The target is a UBC core domain-containing protein from the PVC group, possibly just one domain of it: MSDGNLIHPRRVLAEVELVSSHFGEVQFEDNWVLVWGFDLPDTFNRSISKLLIVLPNNYPESPPADLYLIKGLKKNGKTPEHYFEDKYGDSDIRKKGYAWYSIHFYSWNANALSMIRGDNLLVAINALYDALKFDEGER

The starting design is a 93-residue minibinder: MKKKRILLLVFAPKNLREALKNFLKAKGLPVYIFKVSDDLVAIVIVPPEETDEEKEKLEEIKKALKEKYGVDAEVYGEDDLDEALDLIEEKAK

Folding the sequences together gives this model.
Amino acid sequence: MSDGNLIHPRRVLAEVELVSSHFGEVQFEDNWVLVWGFDLPDTFNRSISKLLIVLPNNYPESPPADLYLIKGLKKNGKTPEHYFEDKYGDSDIRKKGYAWYSIHFYSWNANALSMIRGDNLLVAINALYDALKFDEGER
Amino acid sequence: MKKKRILLLVFAPKNLREALKNFLKAKGLPVYIFKVSDDLVAIVIVPPEETDEEKEKLEEIKKALKEKYGVDAEVYGEDDLDEALDLIEEKAK
């Protein structure tokens, strides 16, 4: 029996299209999702970043495994907290111009039958936005 | 009012993956790629809605894929989307 590396195609396709309806162009390959136009809080030196999300094979049972933003981001002129350009995550991804972002999805609770009745990628992306906005005491 | 969906499904050997990706991205359509096995990928293209114009565009792409790369593709309308997704899962077994 070969179950290969196939991620759950119906769920992923539905969630990628949900994300696309909020953020525009989204790309999916293998086990990663690329959001081309992730909006950054207005304290950042850029208004938009690419956002690369790596999914576990059992997604949505487990939350996203890794999140990456573009390199070169500054928040209020300083290196953002939890943002690492030269360590953590997959070094091949980082060499392609990405920085690894440390985020934990506490109490991840996806609904296998309904993406909107539990946690999903849009929830995860919104959590990242909140982490970027509030982790350095900005408000 | 919910828009009806249409998709194009291509199964291709992994050695054609990058050429097919580049060809399809040049058409300005979203390209989703599922790793089905070590040798096979499933490429899915989903236009924003099922219109006569989008159907014709997908049929032209289907023809070009056969002529240029020798790969078969199938177009699935809203009533057949589950069949397409089931086929991806079946090939991954």

The target site combines a helical surface (Pro9, Arg10, Val12, Leu13, Val16, Glu17), a strand (Gln27, Phe28, Glu29) and loop residues including Leu6, Ile7, Glu25 and Asp30. The binder meets it with its first helix, second strand and third helix. All structures and binding effects here are computed predictions; none is measured.

Every swap is in the binder, and each variant is built on and compared with the incumbent, the best design so far.

## Variant 1

Problem. What does isoleucine in place of Phe34, on the second strand, do?

Solution. Predicted affinity is lower. Phe34 nestles among the target's Leu6, Ile7, Pro9, Val12 and Phe28, whereas isoleucine reaches only Leu13 and Phe28. The binder shifts, and its Ile88 and Ala92 lose target Leu6. The smaller, branched side chain probably cannot fill this hydrophobic patch.

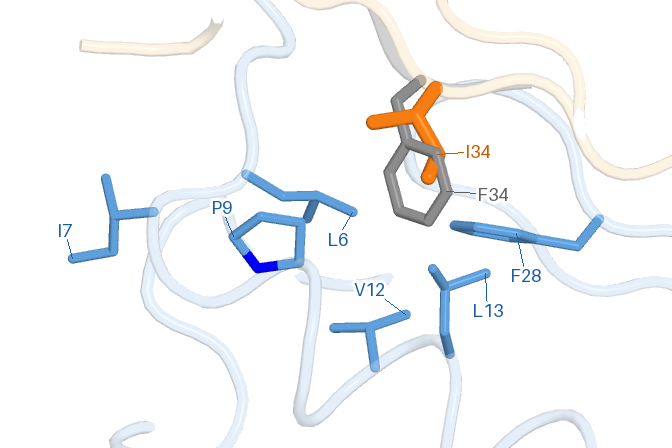
Isoleucine (new, orange) in place of Phe34 (old, gray), with target residues including Leu6, Pro9 and Phe28 in blue. These views use one predicted model apiece and draw its polar contacts as dashes; the description keeps to bonds found in a majority of the models.

## Variant 2

Problem. How does the design fare with valine in place of Phe34, and methionine and valine in place of Leu85 and Ile88 on the third helix?

Solution. It is a far poorer predicted binder. Val34 keeps only target Phe28, and Val88 loses target Leu6. Met85 retains the target's Arg10 and adds Leu13. Lost hydrophobic packing is a likely cause, though no swap is isolated.

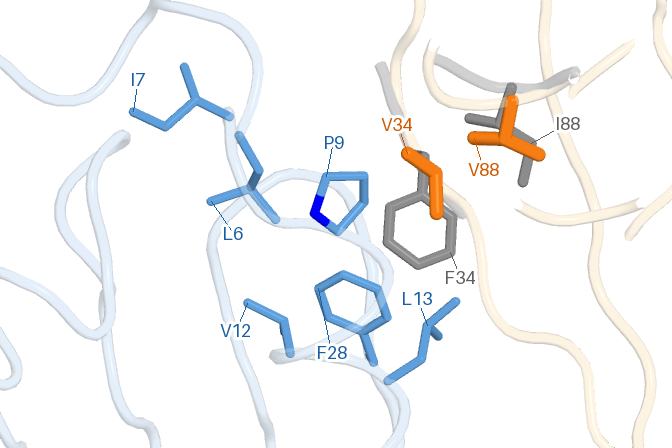
Valines in place of Phe34 and Ile88, near target Leu6, Pro9 and Phe28.

## Variant 3

Problem. What follows from glutamate in place of Lys14, on the first helix?

Solution. Predicted affinity is higher, and this variant becomes the incumbent. Neither side chain holds a steady target contact, but a salt bridge appears between binder Lys25 and target Glu25. The benefit may be indirect.

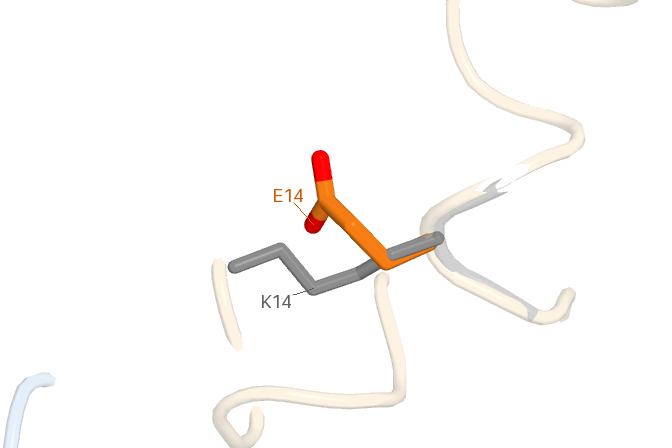
Glutamate in place of Lys14, with no target residue close enough to draw.

## Variant 4

Problem. What happens with histidine in place of loop residue Arg5, threonine in place of Phe34 and methionine in place of Leu85?

Solution. The variant scores far below the incumbent and has no reliable pose. In the incumbent, Arg5 pairs with target Glu17, and Leu85 rests on target Pro9 and Arg10. Small, polar threonine seems ill suited to Phe34's hydrophobic surroundings, but the other swaps may contribute.

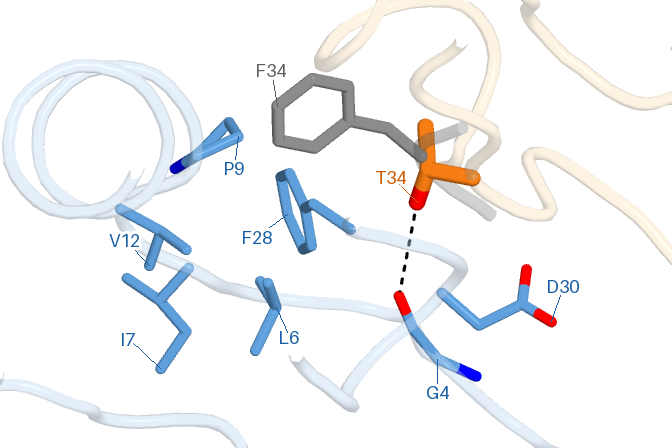
Threonine in place of Phe34, near target Leu6, Val12 and Phe28.

## Variant 5

Problem. What comes of phenylalanine in place of both strand residue Ile33 and loop residue Asp38, with lysine in place of Leu85?

Solution. Predicted affinity is far lower, and the binder's placement is uncertain. Ile33 forms backbone hydrogen bonds with the target's Phe28 and Asp30 and leans on Glu29, while Asp38 has no steady contact. A ring might disturb that strand pairing, or Lys85 might repel target Arg10.

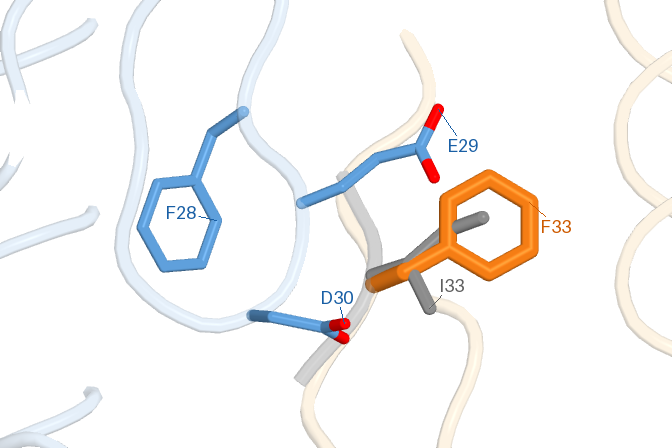
Phenylalanine in place of Ile33, overlaid on the incumbent's pose beside target Phe28, Glu29 and Asp30.

## Variant 6

Problem. How does arginine in place of Lys57, on the second helix, compare?

Solution. Predicted affinity is essentially unchanged, so the incumbent stays. The swap preserves the positive charge, and neither residue steadily touches the target.

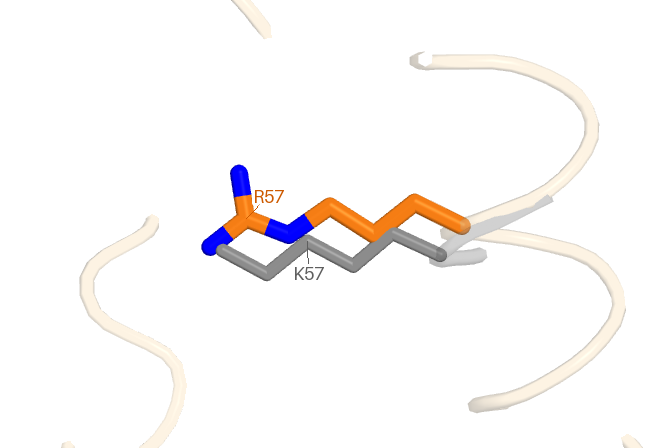
Arginine in place of Lys57, with no target residue within drawing range.

## Variant 7

Problem. What is the effect of arginine in place of Val46, in a loop?

Solution. It scores about level with the incumbent and is not kept. Valine only grazes the target's Leu13 and Glu17, while arginine forms a salt bridge with Glu17. The pair may merely repay the cost of shedding water from its charges.

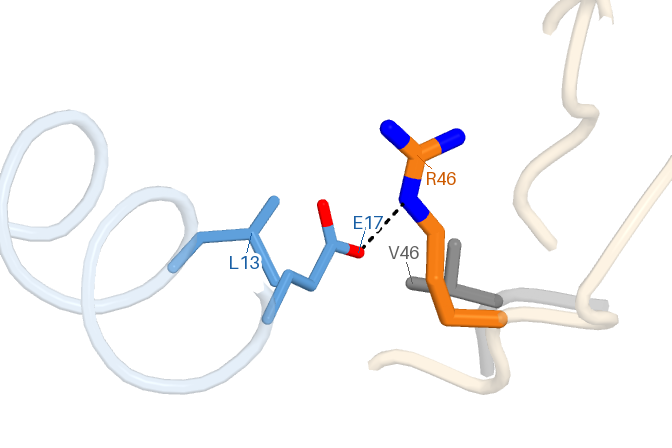
Arginine in place of Val46, beside target Leu13 and Glu17.

## Variant 8

Problem. What about isoleucine in place of Lys35, on the second strand?

Solution. This is a much poorer predicted binder. Lysine lies against target Asp30; isoleucine keeps that contact and adds target Asn5, while binder Glu89 gains a salt bridge to target Arg10. These contacts do not explain the drop, but losing a positive charge beside Asp30 might.

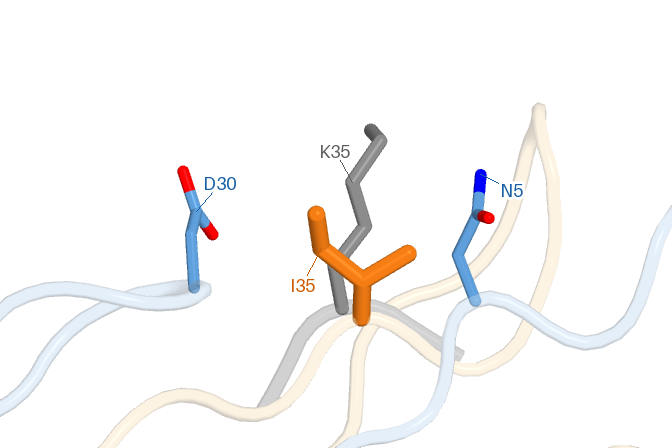
Isoleucine in place of Lys35, near target Asn5 and Asp30.

## Variant 9

Problem. How do histidine in place of Phe34, arginine in place of Lys35 and valine in place of Ala92, on the third helix, fare together?

Solution. They score far below the incumbent, without a dependable pose. Arginine preserves the charge near target Asp30, but histidine is more polar than Phe34, and valine could crowd target Leu6, which Ala92 touches. Their effects cannot be separated.

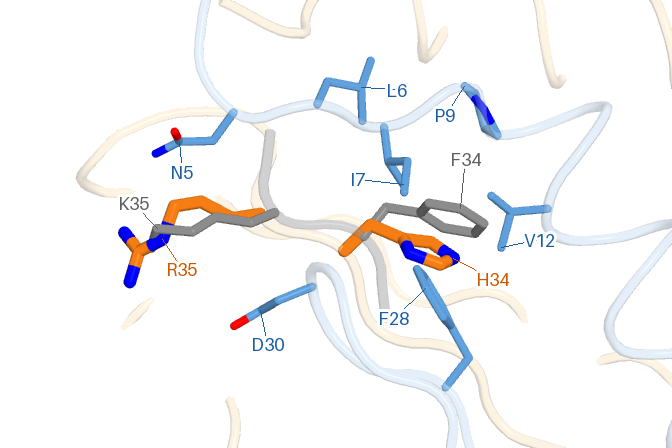
Histidine and arginine in place of Phe34 and Lys35, overlaid on the incumbent's pose near target Leu6, Phe28 and Asp30.

## Variant 10

Problem. What does phenylalanine in place of Lys35 do?

Solution. Predicted affinity is lower. The ring trades target Asp30 for Asn5, and binder Lys25 loses its salt bridge to target Glu25. Together with the isoleucine result, this suggests that hydrophobic side chains suit this acidic neighborhood less well than lysine.

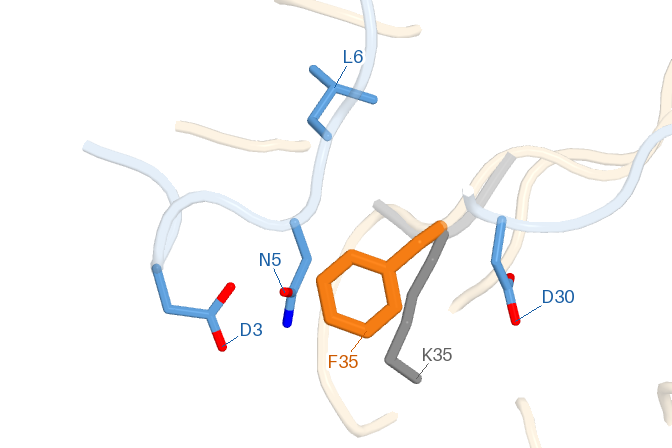
Phenylalanine in place of Lys35, near target Asn5 and Asp30.

## Variant 11

Problem. What results from glutamate in place of Arg17 on the first helix, methionine in place of Ile33 and tyrosine in place of Leu85?

Solution. Predicted affinity is much lower, and no trustworthy pose emerges. Arg17 forms salt bridges with the target's Glu29 and Asp30, which glutamate would be expected to repel. The other swaps alter residues facing the target's strand and helix, so charge may be only part of the cause.

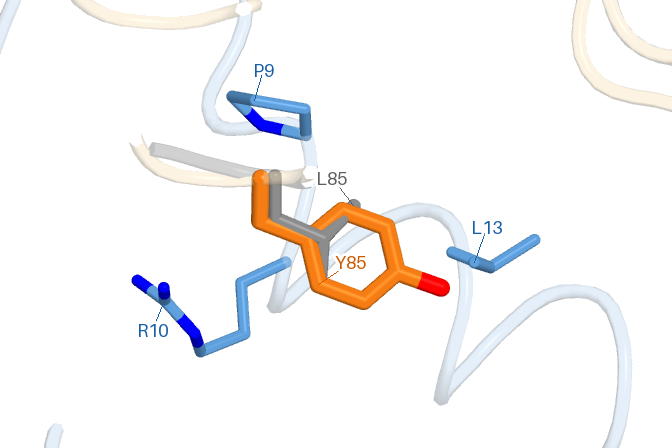
Tyrosine in place of Leu85, overlaid on the incumbent's pose near target Pro9, Arg10 and Leu13.

## Variant 12

Problem. How does tryptophan in place of Asp82, on the third helix, fare?

Solution. It scores below the incumbent. Tryptophan lies against target Arg10 but gives up aspartate's salt bridge to it. Binder Phe34 also loses target Ile7, and binder Lys21 stops packing against target Glu29. Bulk apparently does not replace the complementary charge.

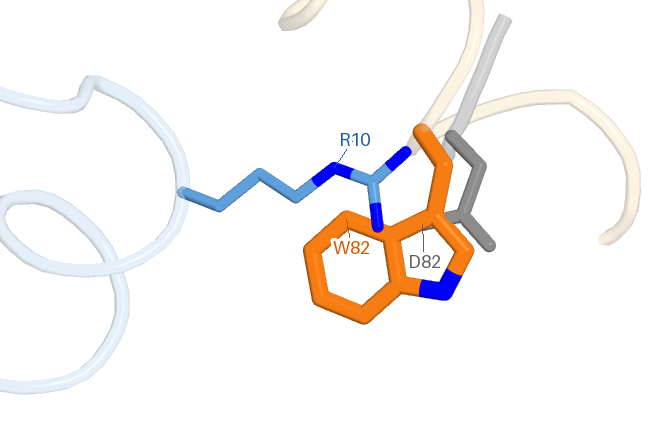
Tryptophan in place of Asp82, beside target Arg10.

## Variant 13

Problem. What happens with histidine in place of Arg17, leucine in place of Phe34 and tryptophan in place of Asp82?

Solution. The result is a far poorer predicted binder that cannot be placed with confidence. The swaps remove side chains that pair with the target's Glu29, Asp30 and Arg10, along with the ring facing Phe28. Trp82 is unfavorable alone, and the others probably deepen the loss.

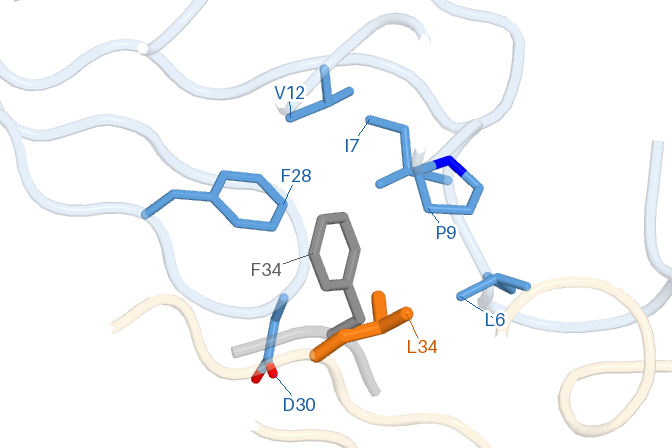
Leucine in place of Phe34, overlaid on the incumbent's pose near target Leu6, Val12 and Phe28.

## Variant 14

Problem. What follows from alanine in place of Leu85?

Solution. Predicted affinity is lower. Alanine still touches target Arg10 but no longer reaches Pro9. The binder's Phe34 and Val44 gain target Leu13, while its Lys35 loses target Asp30. Leucine's length plausibly helps seat the third helix.

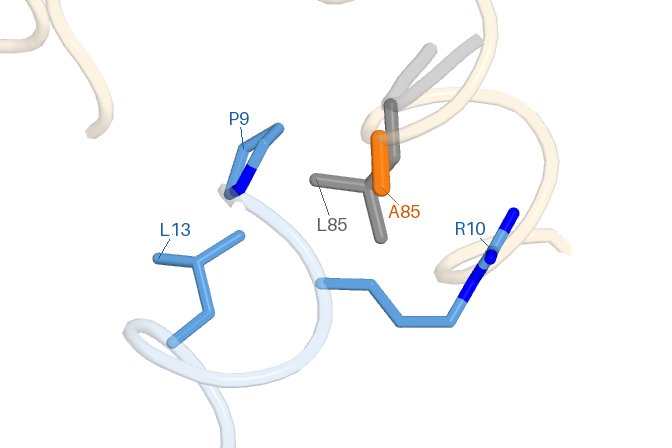
Alanine in place of Leu85, near target Pro9, Arg10 and Leu13.

## Variant 15

Problem. How does the design fare with valine in place of Tyr32 on the second strand, isoleucine in place of Leu65 on the second helix and arginine in place of the terminal Lys93?

Solution. It is a better predicted binder and becomes the incumbent. Val32 retains tyrosine's contacts with the target's Leu13, Val16 and Phe28. Position 65 still has no steady contact, and Arg93 newly brushes target Met1. Binder Val44 gains target Leu13, while Phe34 loses target Ile7. Strand-favoring valine may fit more snugly, but no single swap can be credited.

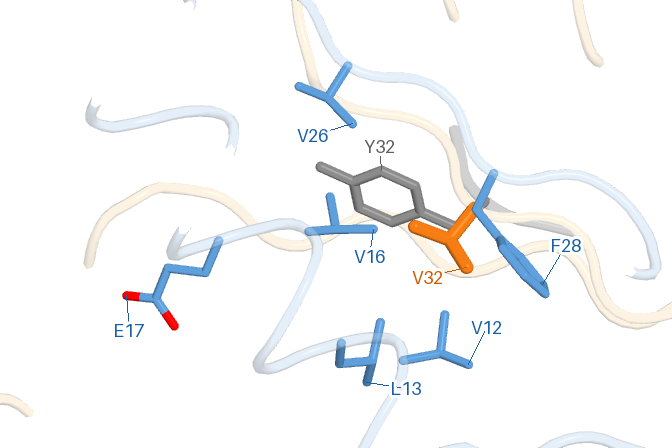
Valine in place of Tyr32, near target Leu13, Val16 and Phe28.

## Variant 16

Problem. What does tyrosine in place of Phe23, on the first helix, do?

Solution. Predicted affinity is about the same, and the incumbent stands. Neither ring steadily contacts the target. Binder Lys25 loses its salt bridge to target Glu25, suggesting that this pair matters little alone.

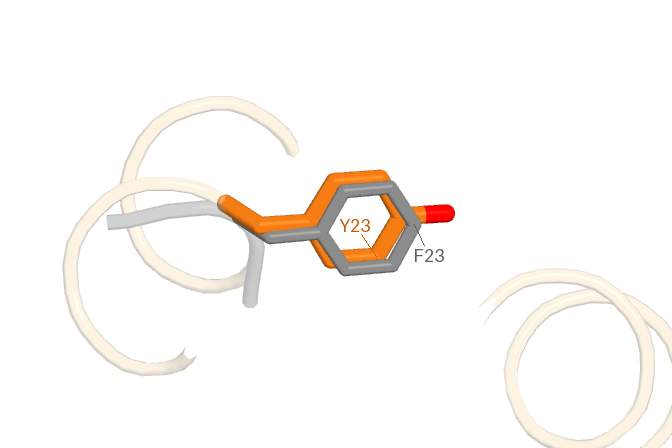
Tyrosine in place of Phe23, with no target residue near enough to show.

## The design and its target

The best design overall is variant 15: MKKKRILLLVFAPENLREALKNFLKAKGLPVVIFKVSDDLVAIVIVPPEETDEEKEKLEEIKKAIKEKYGVDAEVYGEDDLDEALDLIEEKAR

It carries Glu14, Val32, Ile65 and Arg93, has a confidently modelled interface and scores far above the starting design.

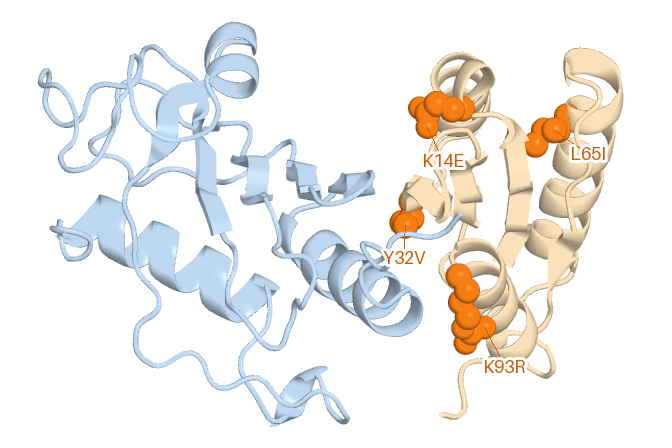
The final complex, with the target pale blue, the binder pale orange and side chains that differ from the start as orange spheres.

The predictions favor a hydrophobic center on the binder's second strand. Phe34 covers the target's Leu6, Pro9, Val12 and Phe28, while valine suffices at position 32 against Leu13, Val16 and Phe28. Between them, binder Ile33 pairs its backbone with the target's strand. On the third helix, leucine is preferred to alanine at position 85, and Ile88, Glu89 and Ala92 cover the target's Leu6 and Pro9.

Around this center, the predictions favor complementary charges: binder Arg17, Lys21 and Lys35 near target Glu29 and Asp30, and binder Asp82 opposite target Arg10. Single swaps argue against shrinking Phe34 or Leu85 and against hydrophobic replacements for Lys35 or Asp82. The case for keeping Arg17 and Ile33 rests on their contacts and on combined swaps, so it is less certain.